User: A lone tyrosine sits among the glutamates at this site on the sulfhydryl light chain from Lophotrochozoa. How does this nanobody meet it?

Target: MSKLSKEEIEEAKEVFELFDFWDGRDAEVDASKIGDVIRCVGLNPTLEIVKKNGGTDKMGEKSYKFEEFLPIHETIMNTLEQGTFADYMEAFKTFDREGQGYISGAELRHLLSSLGERLNDDQVDEIIRNTDLQEDLEGNVKYEEFIKKVMAGPYPD

Starting nanobody, numbered sequentially: QVQLQESGGGLVQAGGSLRLSCAASGHTSSIRLVGWFRQAPGKEREFVGAIYWRDGSTSYADSVKDRFTISRDNAKNTVYLEMNNLKPEDTAVYYCAASRTRTNFPLLPRKYNYWGQGTQVTVSS

The predicted pose of the binder on its target:
């Protein structure tokens, strides 16, 4: 997981302090506003991602000090960096120019280590074993079925 | 807001070299990733390569790997695309794009928040 840089922390603190000043809390920001803090530094989380990471719908339920906010910010940043099932599918389709739903097993391994979670060789080997990935006679794999197995099911639209 | 302006395009003979520049202005501290894309007439935009703002690591499309190099001048907020051994199939409008997110999917255009207007590169045979 990526850490926030010094510059990113300084920017987050400036924005955090503006929201703290606005709501009148000394050194704390209401949990209902943490999504707005994160958006002001330029990330675009969904409301669902914010709620899963400590955001609330109503003001007054919970507040955070800056030190408590930083891990939340970092988690949301990493969630956005790793991407979704749709991101994997769109990327794999770029390598499947004929649209047949297949790529080589070697390309699959390369993409898994280069994109998304950027799995290491041991993690890729474990997933291939656990999913019983099958290559056809030419060494090609159907990547949609594989990605579904890795990510434990279909994704919402 | 971030503004991006490409420059350095032009006409070059096959086998030649060209260096494109992407100058960033505005809230450049928000940039996490800069990508280069290209679009030939009648074709969809194609990923060329990208550079991560913090650590300078790069990623390239297979079609340009070993011929193109992306670099950054931190002092000038400028990204460069050095194109060597150019081929007629490299002819396209080249765009730079910037993302506020350190996405691990730099090849996807929808991950980029800001786009330049493009610069034409024409490679004659």
């Amino acid at each position: 997981m990526s850490k926030l840089s010094k510059e990113e922390i300084e920017e987050a603190k400036e924005v955090f302090e503006l929201f703290d000043f606005w709501d009148g809390r000394d050194a704390e920001v209401d949990a209902s506003k943490i999504g707005d803090v994160i958006r002001c530094v330029g990330l675009n989380p969904t409301l669902e991602i914010v709620k899963k990471n400590g955001g609330t719908d109503k003001m007054g339920e919970k507040s955070y000090k800056f030190e408590e906010f930083l891990p939340i910010h970092e988690t949301i940043m990493n969630t956005l960096e790793q991407g979704t099932f749709a991101d994997y599918m769109e990327a794999f389709k770029t390598f499947d120019r004929e649209g047949q739903g297949y790529i080589s097993g070697a390309e699959l391994r390369h993409l898994l280590s280069s994109l998304g979670e950027r799995l290491n060789d041991d993690q890729v080997d474990e997933i291939i074993r656990n999913t019983d990935l099958q290559e056809d006679l030419e060494g090609n794999v159907k990547y949609e079925e594989f990605i579904k197995k890795v990510m434990a099911g279909p994704y919402p639209d | 807001q971030v503004q991006l302006q490409e420059s350095g395009g032009g006409l070059v003979q096959a086998g030649g070299s060209l260096r494109l520049s992407c100058a960033a202005s505005g809230h450049t501290s928000s940039i996490r990733l800069v990508g280069w894309f290209r679009q030939a007439p009648g074709k969809e935009r194609e990923f060329v390569g990208a550079i991560y703002w913090r650590d300078g690591s790069t990623s390239y499309a297979d079609s340009v790997k070993d011929r193109f190099t992306i670099s950054r001048d931190n002092a000038k907020n400028t990204v460069y695309l050095e194109m060597n051994n150019l081929k007629p199939e490299d002819t396209a409008v080249y765009y730079c794009a910037a993302s506020r997110t350190r996405t691990n999917f730099p090849l996807l255009p929808r991950k980029y928040n800001y786009w330049g207007q493009g610069t034409q590169v024409t490679v004659s045979s």

Advisor: Mainly through CDR3. The binder's Phe105 lies against that tyrosine, the target's Tyr88, while its Arg32, Arg102, Arg110 and Lys111 form salt bridges with acidic target residues. All structures and binding outcomes here are computer predictions, not measurements.

User: What do Trp53Leu and Arg54Ser do in CDR2?

Advisor: They improve predicted binding, and this becomes the best design so far. Trp53 makes no lasting contact, Arg54 only grazes the target's Ser5 and Glu8, and neither replacement engages the target. The nanobody shifts, however: its Arg100 gains a salt bridge to Glu11 and a hydrogen bond to the Val41 backbone, while its Tyr52 and Asn104 release Arg118. The benefit may come from this repositioning.

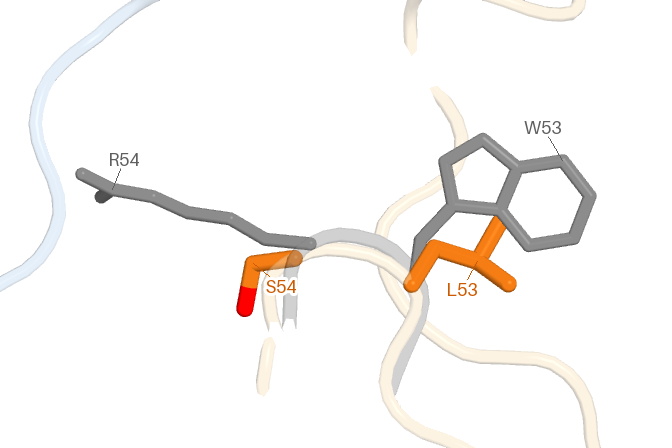
Trp53Leu and Arg54Ser, with the old binder laid onto the new pose, old side chains gray and new ones orange; target residues, blue in close-ups, are too distant to appear. Here and below, any dashes link polar atoms that lie close in one sampled model; the text counts only contacts that most of the models share.

User: Keeping both, what about Leu108Phe in CDR3?

Advisor: Predicted binding is greatly reduced, with no reliable placement for the variant. Leu108 rests against the target's helical Asp87, Glu90 and Ala91, where a rigid ring may not fit.

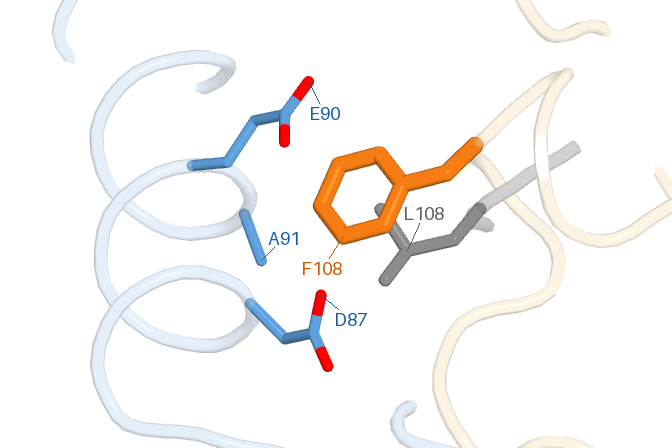
Leu108Phe beside the target's Asp87, Glu90 and Ala91.

User: And Arg102His with Leu107Ile, both in CDR3?

Advisor: The pair sharply reduces predicted binding, and the pose becomes uncertain. Arg102 lies along the target's Glu81, hydrogen-bonding to it through the backbone, and Leu107 touches Ala91. One change removes a positive charge and the other moves a branch nearer the backbone, but this variant cannot separate their effects.

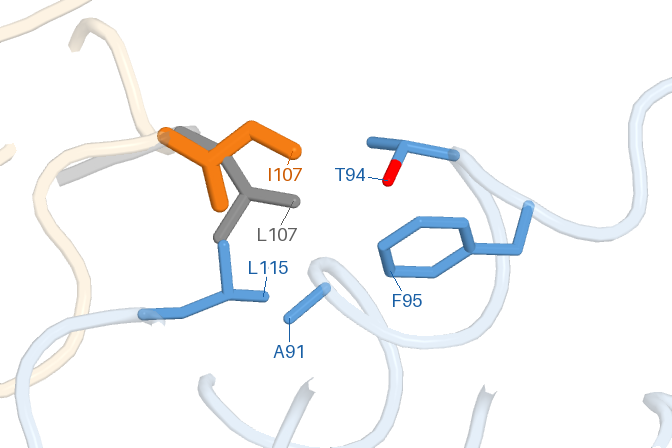
Leu107Ile near the target's Ala91, Thr94, Phe95 and Leu115.

User: How does Tyr52Leu in CDR2 fare with Arg110Lys in CDR3?

Advisor: Predicted binding falls steeply, leaving no trustworthy pose. Tyr52 only brushes the target's Arg118, whereas the binder's Arg110 bridges both Asp87 and Glu90. Lysine keeps the charge but may span two carboxylates less well, though the tyrosine's loss could also matter.

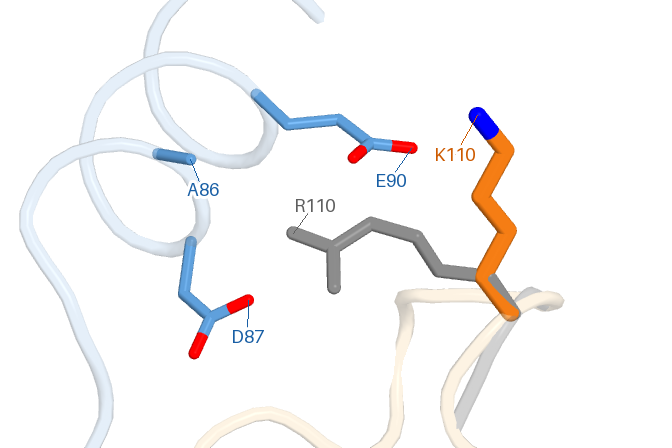
Arg110Lys, laid onto the earlier pose, near the target's Ala86, Asp87 and Glu90.

User: What about Thr101Tyr and Asn104Arg in CDR3?

Advisor: Predicted binding is essentially unchanged, so neither is kept. Threonine touches only the target's Glu81, and tyrosine adds Leu43 and Leu80. Arginine gives up asparagine's hydrogen bonds with Glu81 and Glu117 for bonds with Tyr88 and the Gly116 backbone. Gains and losses may cancel.

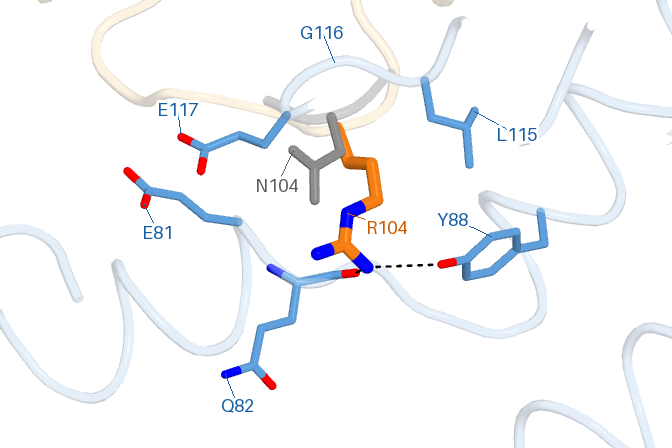
Asn104Arg among the target's Glu81, Gln82, Tyr88 and Leu115 to Glu117.

User: And Phe105Ser?

Advisor: This brings a large reduction in predicted binding and no dependable pose. The phenylalanine covers the target's Gly83, Asp87, Tyr88 and Ala91, and a small polar serine probably leaves that surface unfilled.

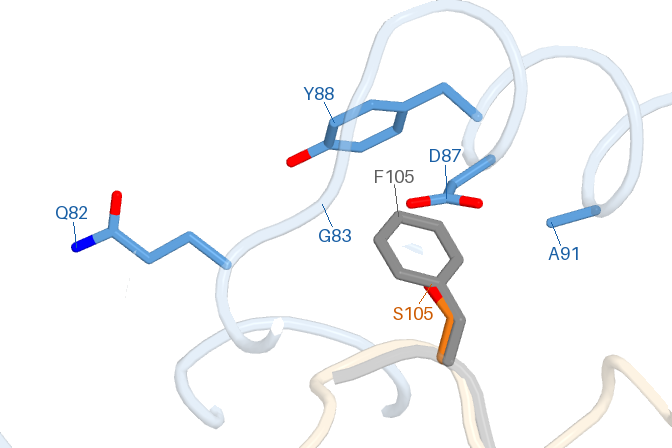
Phe105Ser, laid onto the earlier pose, near the target's Gly83, Asp87, Tyr88 and Ala91.

User: What happens with Arg100Lys and Phe105Trp in CDR3?

Advisor: Predicted binding is reduced. Lysine keeps arginine's bonds to the target's Glu11 and Val41 and adds contact with Gly42, while tryptophan keeps phenylalanine's partners and adds Gly116. Elsewhere, the binder's Asn104 loses contact with Gln82 and its Arg110 sits less closely against Glu90. The contacts do not clearly explain the decline.

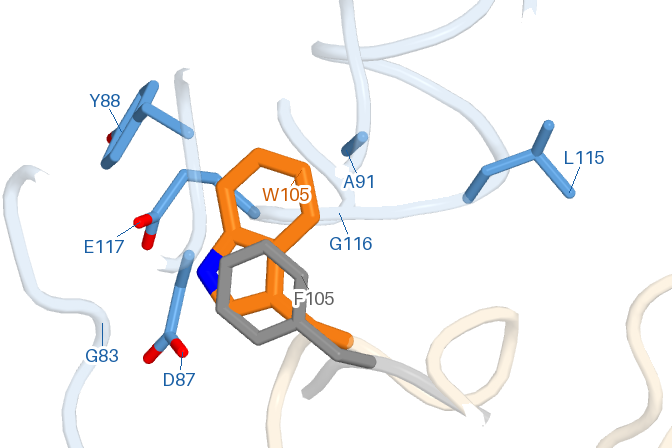
Phe105Trp with the target's Gly83, Asp87, Tyr88, Ala91 and Gly116.

User: And Leu108Lys with Lys111His, also in CDR3?

Advisor: Together they greatly reduce predicted binding, and the placement is unreliable. Leu108 offers a nonpolar surface to the target's Asp87, Glu90 and Ala91, and the binder's Lys111 forms a salt bridge with Asp87. Mostly neutral histidine would weaken that pairing, and a charge at 108 apparently does not compensate. Either change could be responsible.

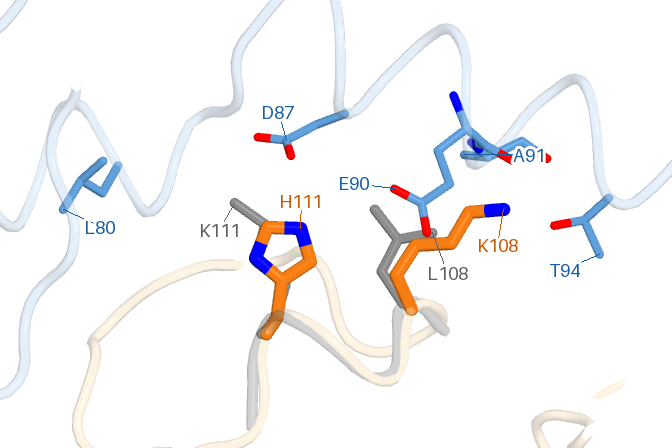
Leu108Lys and Lys111His, laid onto the earlier pose, near the target's Leu80, Asp87, Glu90 and Ala91.

User: What does Arg102His do alone?

Advisor: It reduces predicted binding, though less than when paired with Leu107Ile, suggesting that isoleucine adds its own cost. Histidine keeps the backbone hydrogen bond and the contact with the target's Glu81. The difference may be arginine's general attraction to this acidic surface.

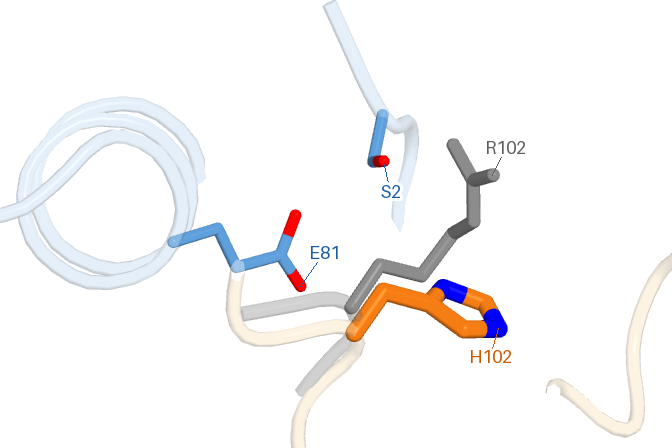
Arg102His near the target's Ser2 and Glu81.

User: How about Leu107Pro?

Advisor: Predicted binding drops heavily, and the pose is in doubt. Leucine reaches the target's Ala91. Proline is shorter and constrains the backbone, so it may lose that contact or distort CDR3.

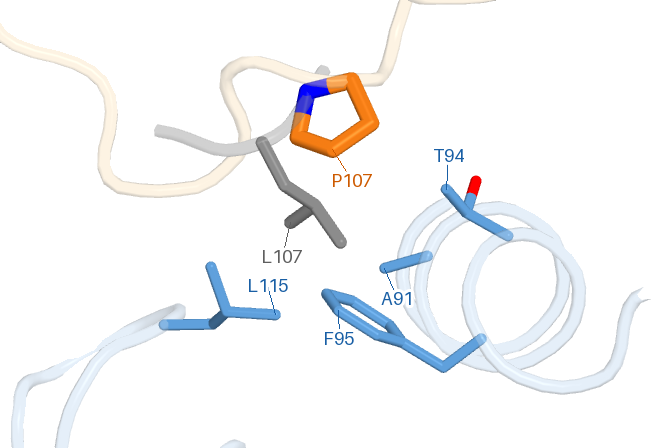
Leu107Pro near the target's Ala91, Thr94, Phe95 and Leu115.

User: And Leu107Phe?

Advisor: Predicted binding is improved, making this the best design so far. Phenylalanine keeps the contact with the target's Ala91 and extends to Leu115, plausibly filling a nonpolar patch more completely. The binder's Ser30 also gains a hydrogen bond to Glu11, and its Arg100 settles against Val41 and Gly42.

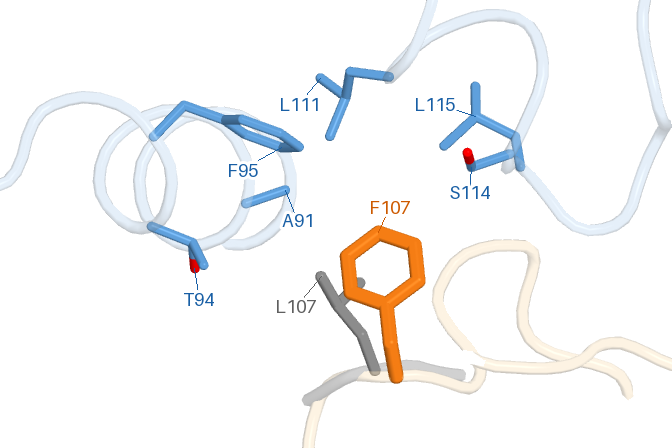
Leu107Phe among the target's Ala91, Phe95, Leu111, Ser114 and Leu115.

User: With Phe107 in place, what does Thr103Ser do in CDR3?

Advisor: It leaves predicted binding about the same and is not kept. Threonine only skims the target's Leu80 and Glu81, and serine skims just Glu81, so the methyl group seems to contribute little.

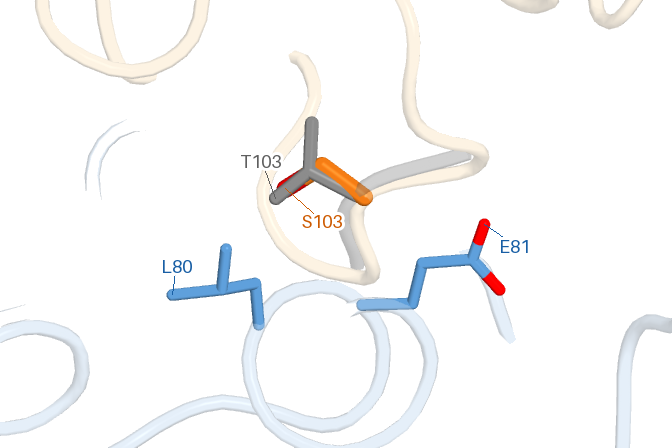
Thr103Ser near the target's Leu80 and Glu81.

User: What about Ser29His in CDR1 with Thr101Ile?

Advisor: The pair improves predicted binding and becomes the best design so far. Histidine touches the target's Glu7, as serine does, while isoleucine adds Leu80 to threonine's contact with Glu81. The binder loses Ser30's hydrogen bond to Glu11 and a salt bridge from Arg32 to Glu81. Extra nonpolar contact may help, but tyrosine also reaches Leu80 in a variant with no net gain, and neither change is isolated.

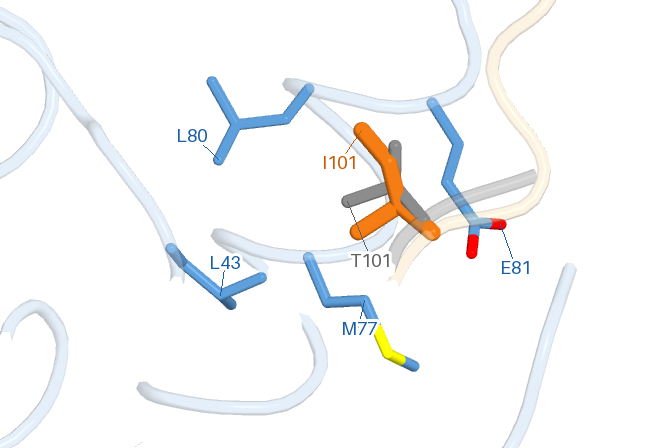
Thr101Ile near the target's Leu43, Met77, Leu80 and Glu81.

User: From there, how do Phe105Leu and Arg110Phe fare?

Advisor: Predicted binding is much reduced. Leucine still touches the target's Asp87 and Tyr88 but loses Gly83, Ala91 and Leu115. Phenylalanine at 110 lies against Asp87 and Glu90 without arginine's salt bridges. Both losses probably matter, despite a few new contacts elsewhere.

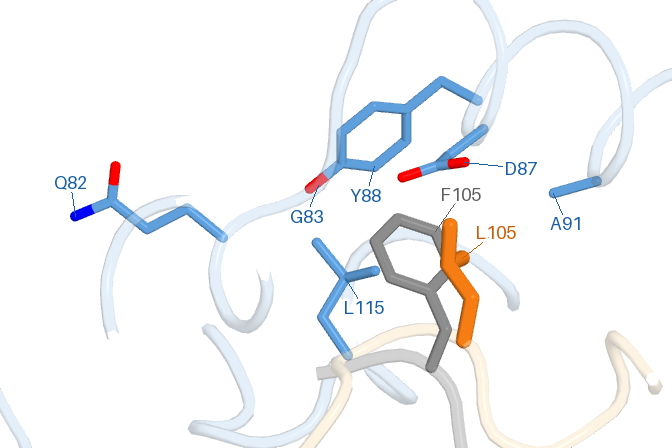
Phe105Leu near the target's Gly83, Asp87, Tyr88, Ala91 and Leu115.

User: And Ser30Trp in CDR1 with Phe105Gln?

Advisor: There is a large reduction in predicted binding, with no credible pose. Ser30 only grazes the target's Glu8 and Glu11, where tryptophan might crowd. Polar glutamine seems a poor substitute for the ring spanning Gly83, Tyr88, Ala91 and Leu115, which fits the serine result, though the two changes are not separated.

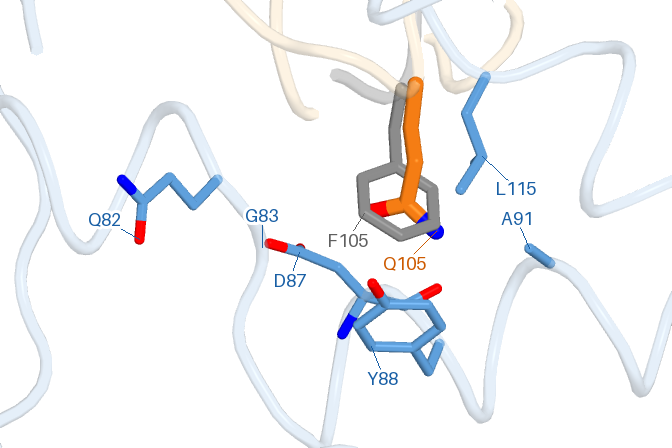
Phe105Gln, laid onto the earlier pose, near the target's Gly83, Tyr88, Ala91 and Leu115.

User: What does Asn104Asp do?

Advisor: It strongly reduces predicted binding. Asparagine hydrogen-bonds with the backbones of the target's Glu81, Gly116 and Glu117, and with the Glu117 side chain. Aspartate keeps only some of these bonds and puts a negative charge beside Glu117. Repulsion is a likely cause, consistent with arginine being tolerated here in the variant with Thr101Tyr.

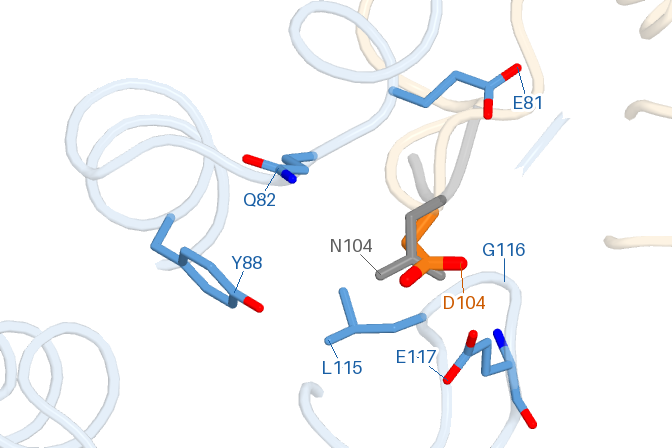
Asn104Asp among the target's Glu81, Gln82 and Leu115 to Glu117.

User: Which design is best overall?

Advisor: The one carrying Ser29His, Trp53Leu, Arg54Ser, Thr101Ile and Leu107Phe. Its predicted binding is greatly improved over the start, and its interface is modelled with confidence.

Final nanobody: QVQLQESGGGLVQAGGSLRLSCAASGHTHSIRLVGWFRQAPGKEREFVGAIYLSDGSTSYADSVKDRFTISRDNAKNTVYLEMNNLKPEDTAVYYCAASRIRTNFPFLPRKYNYWGQGTQVTVSS

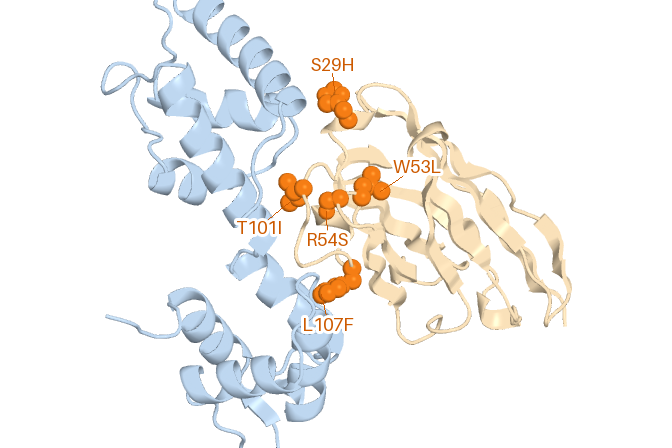
The final complex, with the target pale blue, the binder pale orange and side chains that differ from the start as orange spheres.

User: So what does this target want from a binder?

Advisor: The predictions favor a CDR3 with a nonpolar center and positively charged flanks. Phenylalanines at binder positions 105 and 107 cover the target's Tyr88, Ala91 and Leu115, with leucine at 108 alongside and isoleucine at 101 against Leu80. Asparagine at 104 hydrogen-bonds to the target's Gly116 and Glu117. The binder's Arg110 and Lys111 pair with Asp87, and Arg110 also with Glu90, while its Arg32, Arg100 and Arg102 meet Glu8, Glu11 and Glu81 respectively.

The predictions disfavor a negative charge at binder position 104, a small polar residue at 105, proline at 107, phenylalanine at 108 and histidine at 102. Replacing the basic residues at 100, 110 or 111 also looks risky, although that evidence comes only from paired changes.